The starting design, a 74-residue minibinder, sat against the β-sheet of its target, a bacterial EthD domain-containing protein. All structures and binding effects described here were computed rather than measured.

Target sequence: MNTSAASVVVYVTYQGTPQDRFDRDYYVAVHLPLVRKAWGSYGLLSVTALFPTPARDGTVALCQCIFRDEDAVEAALASPEASAVMADGPRYTALAPRRFRAVAL

Starting design: GKKVSLFFNFDDFSAKELENISAAIILAFADFVKKNKDKIDEMTVSMKGPDQESLKRLKEKMEKIVEKILKEKQ

In silico complex, binder last:
């Protein structure tokens, strides 16, 4: 019996201005598939990109990543595949990602 | 009873950063609630972070979204 309701959502945000480069098409078409490929076997369940419109409040982009549980998040971040995910960042932006989590209690 | 409590940890965020991400977080949270509304009878939100005024405003907006979405289950 699967009783897990304790999924973890990892939010990845990119703070900047409308003048900062963020390649939305690359992010959705190339980067997110890379993330799914890298972390699907580590318990990543869903990845969704959100772009505030109009882009004017300091948030350029946000990613909502749903993981099975906390152990899945730790395994993904510690995985050999994580380096490829992180190294892809400059391909779409020079902005540094910031992260926070929501967990079911 | 399908009661869900979500806890958000913003300890690494300044007040300015919280203000800057609030709209995006509200949109992402609304999407999460809508996708799970059939499994939830009640949802509460709690938060931790350095700026209590910003957290209170964000929490109030999120709670209003939950109330609205859950009323629309019918």
């Amino acid at each position: 019996m699967n009783t897990s309701a304790a999924s973890v959502v990892v939010y990845v945000t990119y703070q900047g201005t409308p003048q900062d480069r963020f390649d939305r098409d690359y992010y959705v078409a190339v980067h997110l598939p890379l993330v799914r490929k890298a972390w699907g076997s580590y318990g990543l369940l869903s990845v969704t990109a959100l772009f505030p419109t109009p882009a004017r409040d300091g948030t350029v982009a946000l990613c909502q990543c749903i993981f099975r549980d906390e152990d899945a998040v730790e395994a993904a971040l510690a995985s050999p595949e994580a380096s490829a995910v992180m190294a892809d960042g400059p391909r779409y932006t020079a902005l540094a990602p910031r992260r926070f989590r929501a967990v079911a209690l | 009873g399908k009661k869900v409590s979500l806890f958000f940890n913003f300890d690494d965020f300044s007040a300015k950063e919280l203000e800057n991400i609030s709209a995006a977080i509200i949109l992402a949270f609304a999407d999460f609630v809508k996708k799970n509304k059939d499994k939830i009878d009640e949802m509460t939100v709690s938060m931790k972070g350095p700026d209590q005024e910003s957290l209170k405003r964000l929490k109030e907006k999120m709670e209003k979204i939950v109330e609205k979405i859950l009323k629309e289950k019918q």

The binder's first strand paired with a target strand, with backbone hydrogen bonds running from S5, F7 and N9 to target L105, V103 and R101. In the following loop, F10 and F13 rested on target F100. The first helix then crossed the sheet, beginning with a salt bridge from E17 to target R98 and laying N20, I21, A24, I25, A28 and F32 against the surface. Each mutant was compared with the reference, meaning the best design up to that point.

Introduced into the binder's first strand, F8W had no appreciable effect on predicted binding. The phenylalanine had lain against target Y11 and A102, and the larger indole kept both while reaching F100. Elsewhere the helix gained contacts with target L50 and Q64, while binder N9 lost its backbone bond and I25 lost touch with target Y11. The starting design remained the reference.

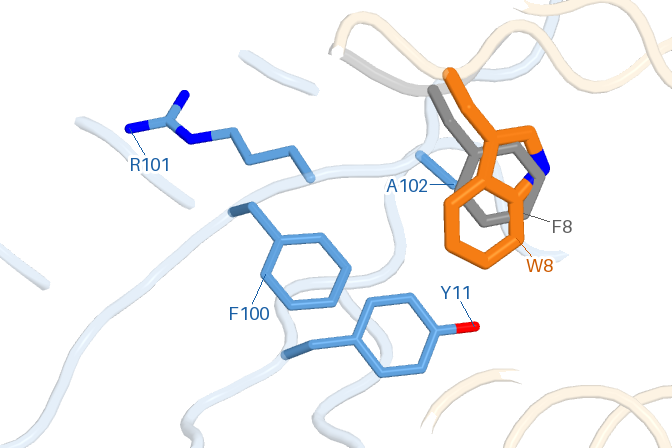
F8W, with the old side chain in gray, the new one in orange, and target Y11, F100, R101 and A102 in blue. Each close-up shows one of several predicted models, with close polar atoms joined by dashes; the description keeps to bonds found in a majority of the models.

F8L, at the same position, seemed to hurt binding in the prediction. With leucine replacing the ring on target Y11 and A102, the binder could no longer be placed reliably. Since tryptophan was tolerated, the site probably needs a broad aromatic face more than hydrophobicity alone.

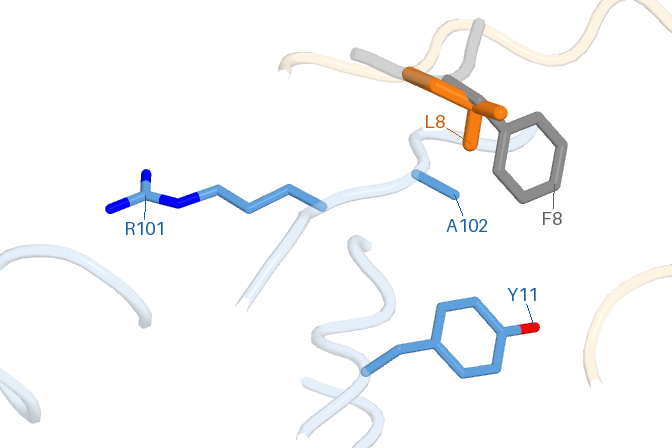
F8L beside target Y11, R101 and A102.

The computed verdict on N9E, one residue along the strand, was unfavorable. The asparagine had bonded to target R101 through its backbone, which glutamate could in principle also do, yet the mutant had no convincing docked arrangement. The contacts do not explain this loss.

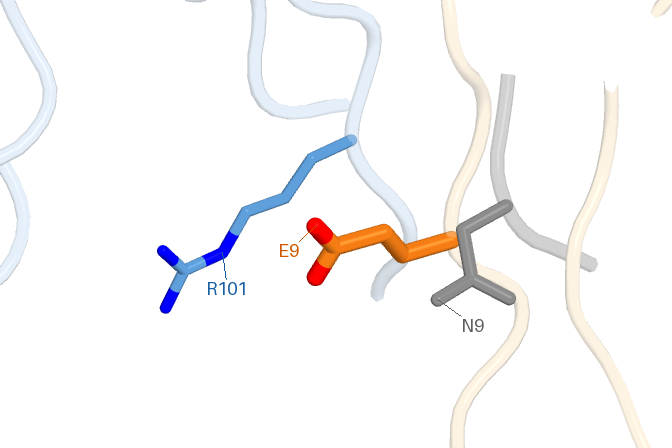
N9E and target R101.

Built into the reference, F8E loosened predicted binding. The change swapped the ring lying on target Y11 and A102 for a carboxylate, and the binder's position became uncertain. Lost aromatic packing would fit the leucine result too, and burying a charge may have added to the cost.

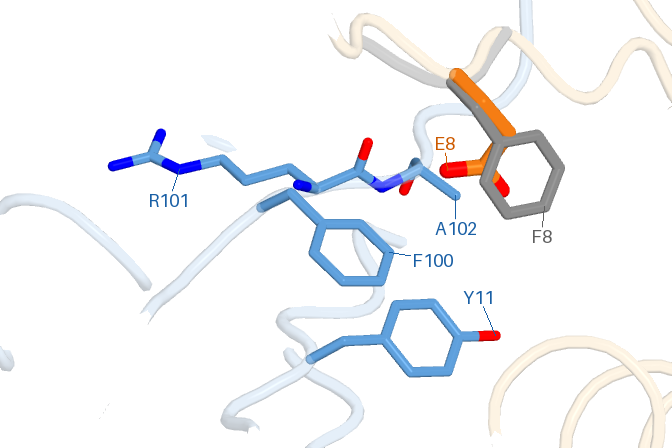
F8E laid onto the earlier design's pose, with target Y11, F100, R101 and A102.

Against the reference, the A23G mutant was predicted to be about as good a binder. Neither alanine nor glycine made a lasting target contact from this helix position, which may be why the methyl group was dispensable. A few contacts shifted elsewhere, but the change was not kept.

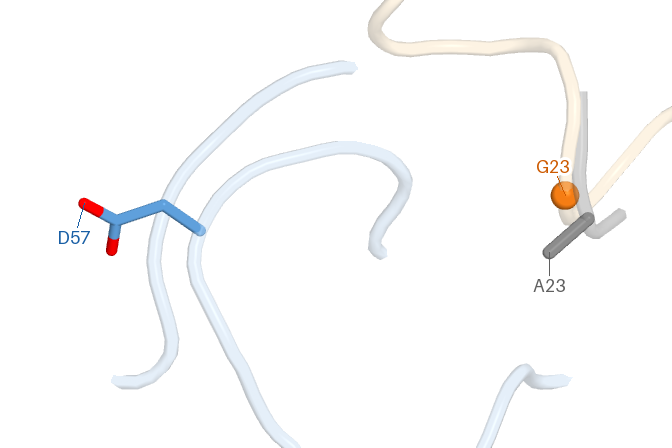
A23G near target D57.

With S5Y in the first strand, binding was expected to be poorer. Serine had paired its backbone with target L105, whereas the tyrosine mutant gave no dependable complex. A bulky ring may be hard to fit at this end of the strand pairing.

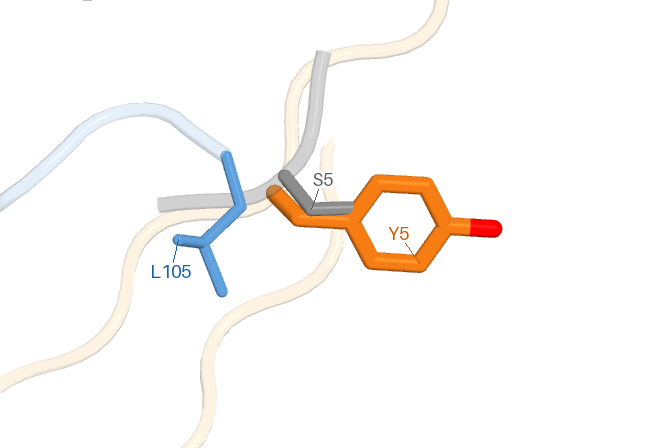
S5Y next to target L105.

Placed in the binder's loop, F13V impaired modelled binding. The phenylalanine had spread across target R98, R99 and F100, and with valine no clear binding mode emerged. A short, branched side chain presumably could not cover the same surface.

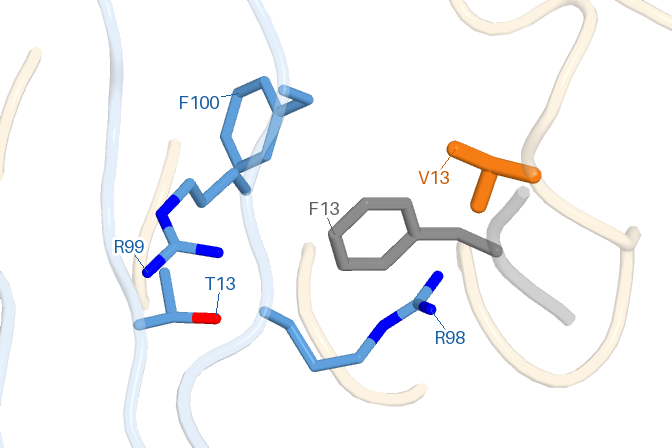
F13V among target T13, R98, R99 and F100.

I25M, in the helix, seemed not to matter for predicted binding. Methionine leaned on target Y11 and F100 just as isoleucine had, suggesting that either hydrophobic shape would serve. New contacts farther along the helix, with target L50, Q64 and T48, brought no clear benefit, and isoleucine stayed.

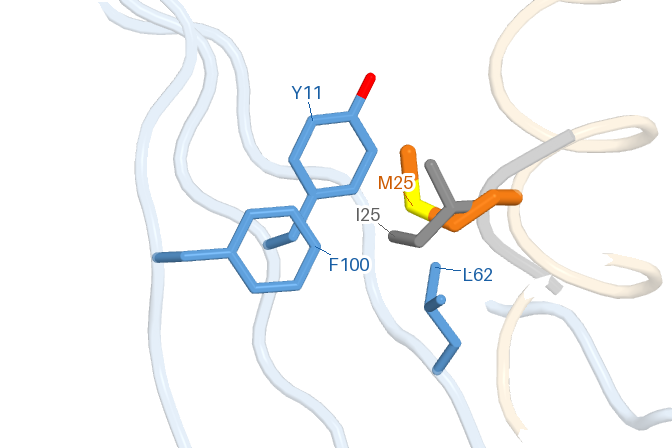
I25M with target Y11, L62 and F100.

The prediction for N20S came back neutral. Early in the helix, asparagine had touched target G58 and made a backbone hydrogen bond to T59. Serine bonded to target Q15 instead, while binder F7 lost its packing against target V103. One polar contact apparently stood in for another, and the reference was unchanged.

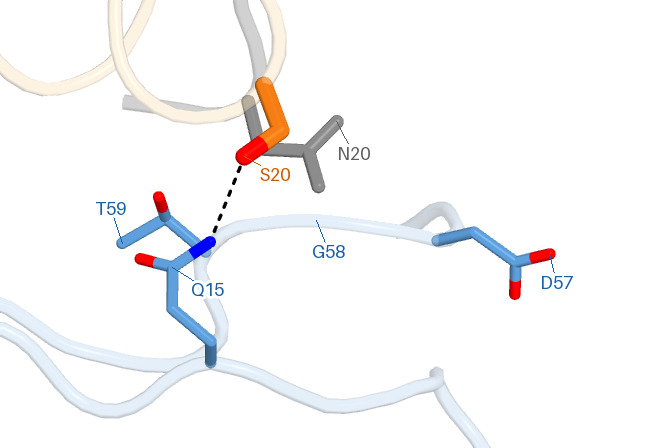
N20S alongside target Q15, D57, G58 and T59.

Engineered into the helix, A28F weakened computed binding. Alanine had sat directly against target Y11, and with phenylalanine the binder had no well-defined position. The helix probably runs too close to the sheet here to admit a ring.

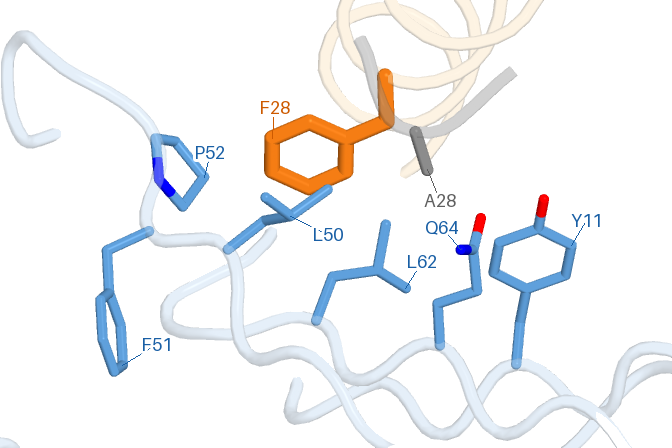
A28F amid target Y11, L50, F51, P52, L62 and Q64.

Compared with the reference, the F13D mutant was predicted to be the weaker binder. As with valine, removing the loop's ring from target R98, R99 and F100 left no trustworthy complex. Aspartate might look suited to two arginines, but both results suggest that this position contributed through broad packing.

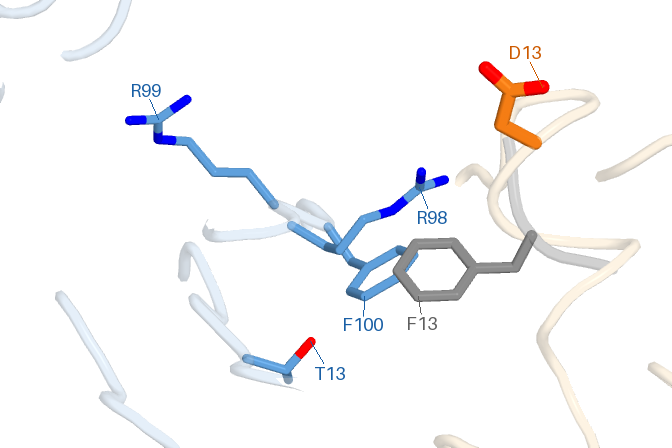
F13D with target T13, R98, R99 and F100.

With F7Q in the first strand, binding was expected to be better, and this mutant became the reference. Glutamine kept the backbone bond to target V103 but gave up the ring's packing on V103 and L105. Meanwhile binder L6 met target A102, L27 met target P52, and I25 came away from target Y11. A polar side chain may suit a partly exposed strand position, though the contacts give no firm reason for the gain.

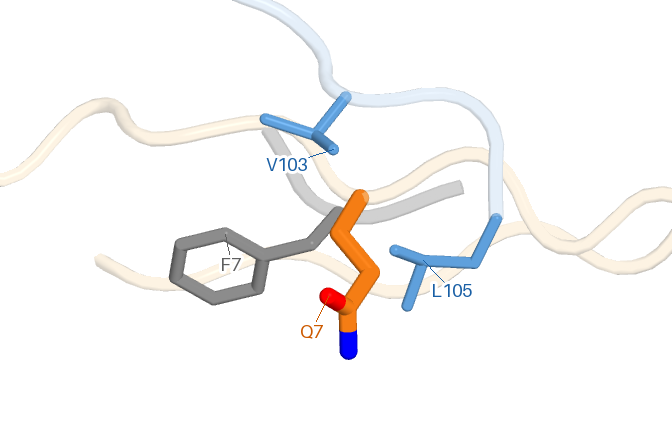
F7Q beside target V103 and L105.

Introduced into this Q7 design, N20G left predicted binding about where it was. Glycine retained the backbone hydrogen bond to target T59 and added one to Q15. Together with the serine result, this suggested that the asparagine side chain was not essential at this stage. The change was not carried forward.

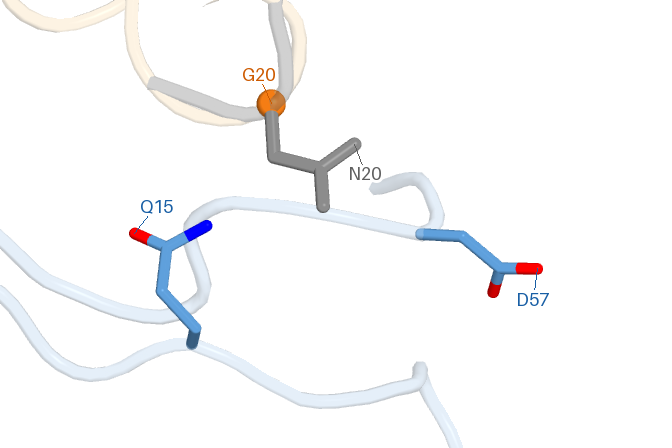
N20G near target Q15 and D57.

A23D seemed to help modelled binding, and it joined F7Q in the reference. Alanine had only grazed target D57, and aspartate made no persistent contact, so no direct interaction accounts for the improvement. Given that glycine had been neutral here, a longer-range effect of the charge is plausible, perhaps attraction to target R56.

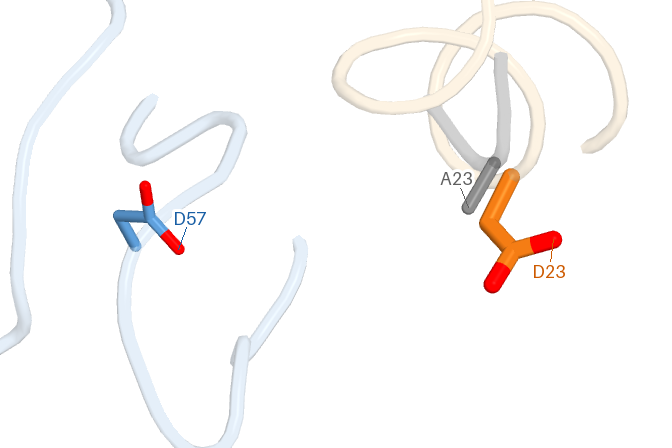
A23D and target D57.

The computed verdict on A24L, the neighboring helix position, was strongly favorable. Alanine had reached only target T59, whereas leucine also nestled against F51, P52 and L62. Binder N20 gained hydrogen bonds to target R56 and D57, and L6 traded target A104 for V103, while F8 and I21 lost their respective contacts with target F100 and Q15. The large gain most likely came from filling a hydrophobic recess that a methyl group had left open. The mutant became the reference.

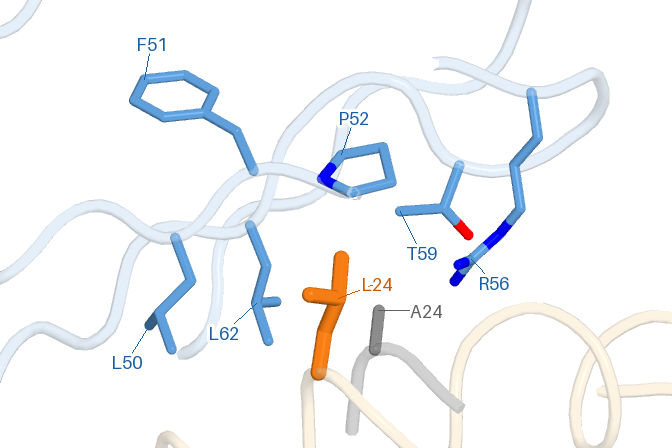
A24L among target L50, F51, P52, R56, T59 and L62.

Built into that reference, K39S preserved predicted binding. At the far end of the helix, lysine and serine both touched target A5, so neither length nor charge appeared to count for much. Lysine was retained.

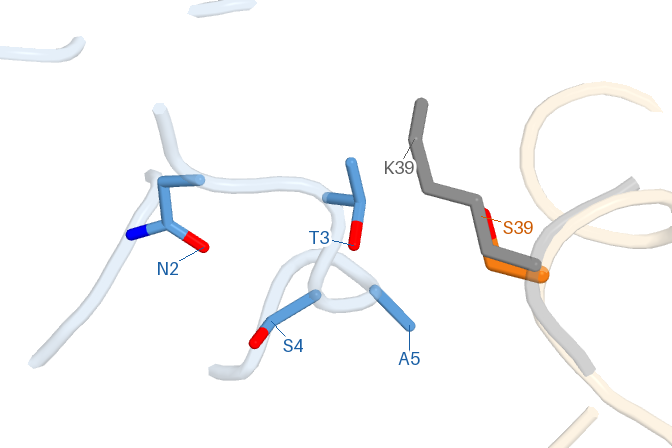
K39S with target N2, T3, S4 and A5.

Relative to the reference, the K35E mutant was predicted to be a far weaker binder. One helical turn before K39, this lysine had hydrogen-bonded to target S46 and T48, and with glutamate the complex could not be modelled with confidence. Lysine can donate hydrogen bonds to those hydroxyls, while the shorter glutamate can only accept them. Repulsion from the binder's own D31 may have compounded the loss.

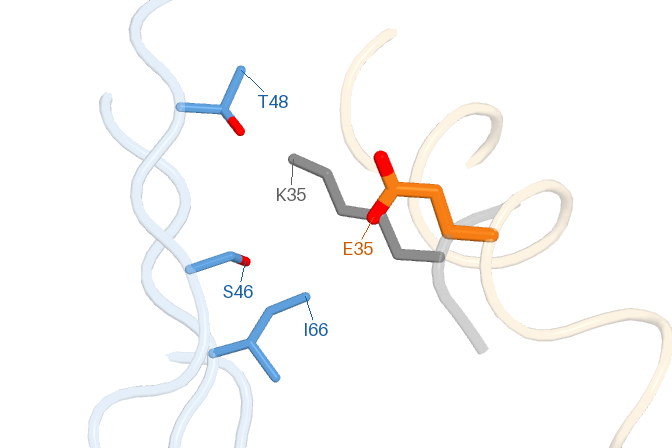
K35E beside target S46, T48 and I66.

The best design overall carried F7Q, A23D and A24L, and its predicted binding ranked far above that of the start.

Final design: GKKVSLQFNFDDFSAKELENISDLIILAFADFVKKNKDKIDEMTVSMKGPDQESLKRLKEKMEKIVEKILKEKQ

Its complex was modelled with confidence. The strand pairing was intact, with Q7 also touching target L105, and L24 sat against target F51, P52, T59 and L62. Binder D23 now formed a salt bridge with target R56, which had not been a steady contact when the aspartate first went in.

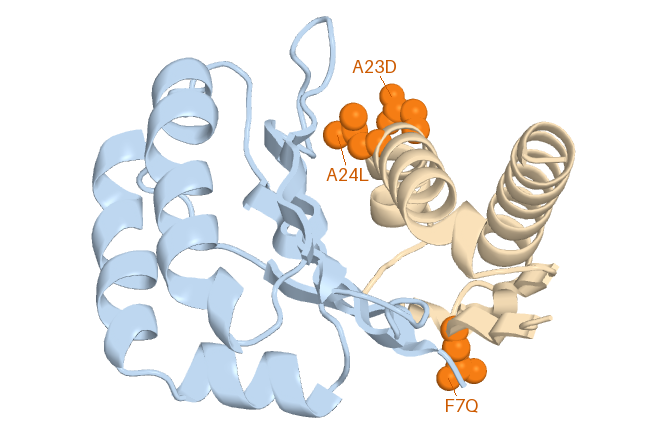
The final complex, with the target in pale blue, the binder in pale orange, and side chains that differ from the start as orange spheres.

For this target, the predictions favor a binder that pairs a strand with R101, V103 and L105 and lays a helix across the adjoining sheet. They favor aromatic side chains at binder position 8, over target Y11 and A102, and at 13, against target F100, while glutamine is preferred to phenylalanine at 7. On the helix they favor a leucine-sized hydrophobe at 24, an acid at 23 near target R56, a small residue at 28, and lysine at 35 for target S46 and T48. Binder positions 20, 25 and 39 tolerated the alternatives tried. The changes to avoid, on these predictions, are removing the ring at 8 or 13, adding a bulky one at 5 or 28, and putting glutamate at 9 or 35.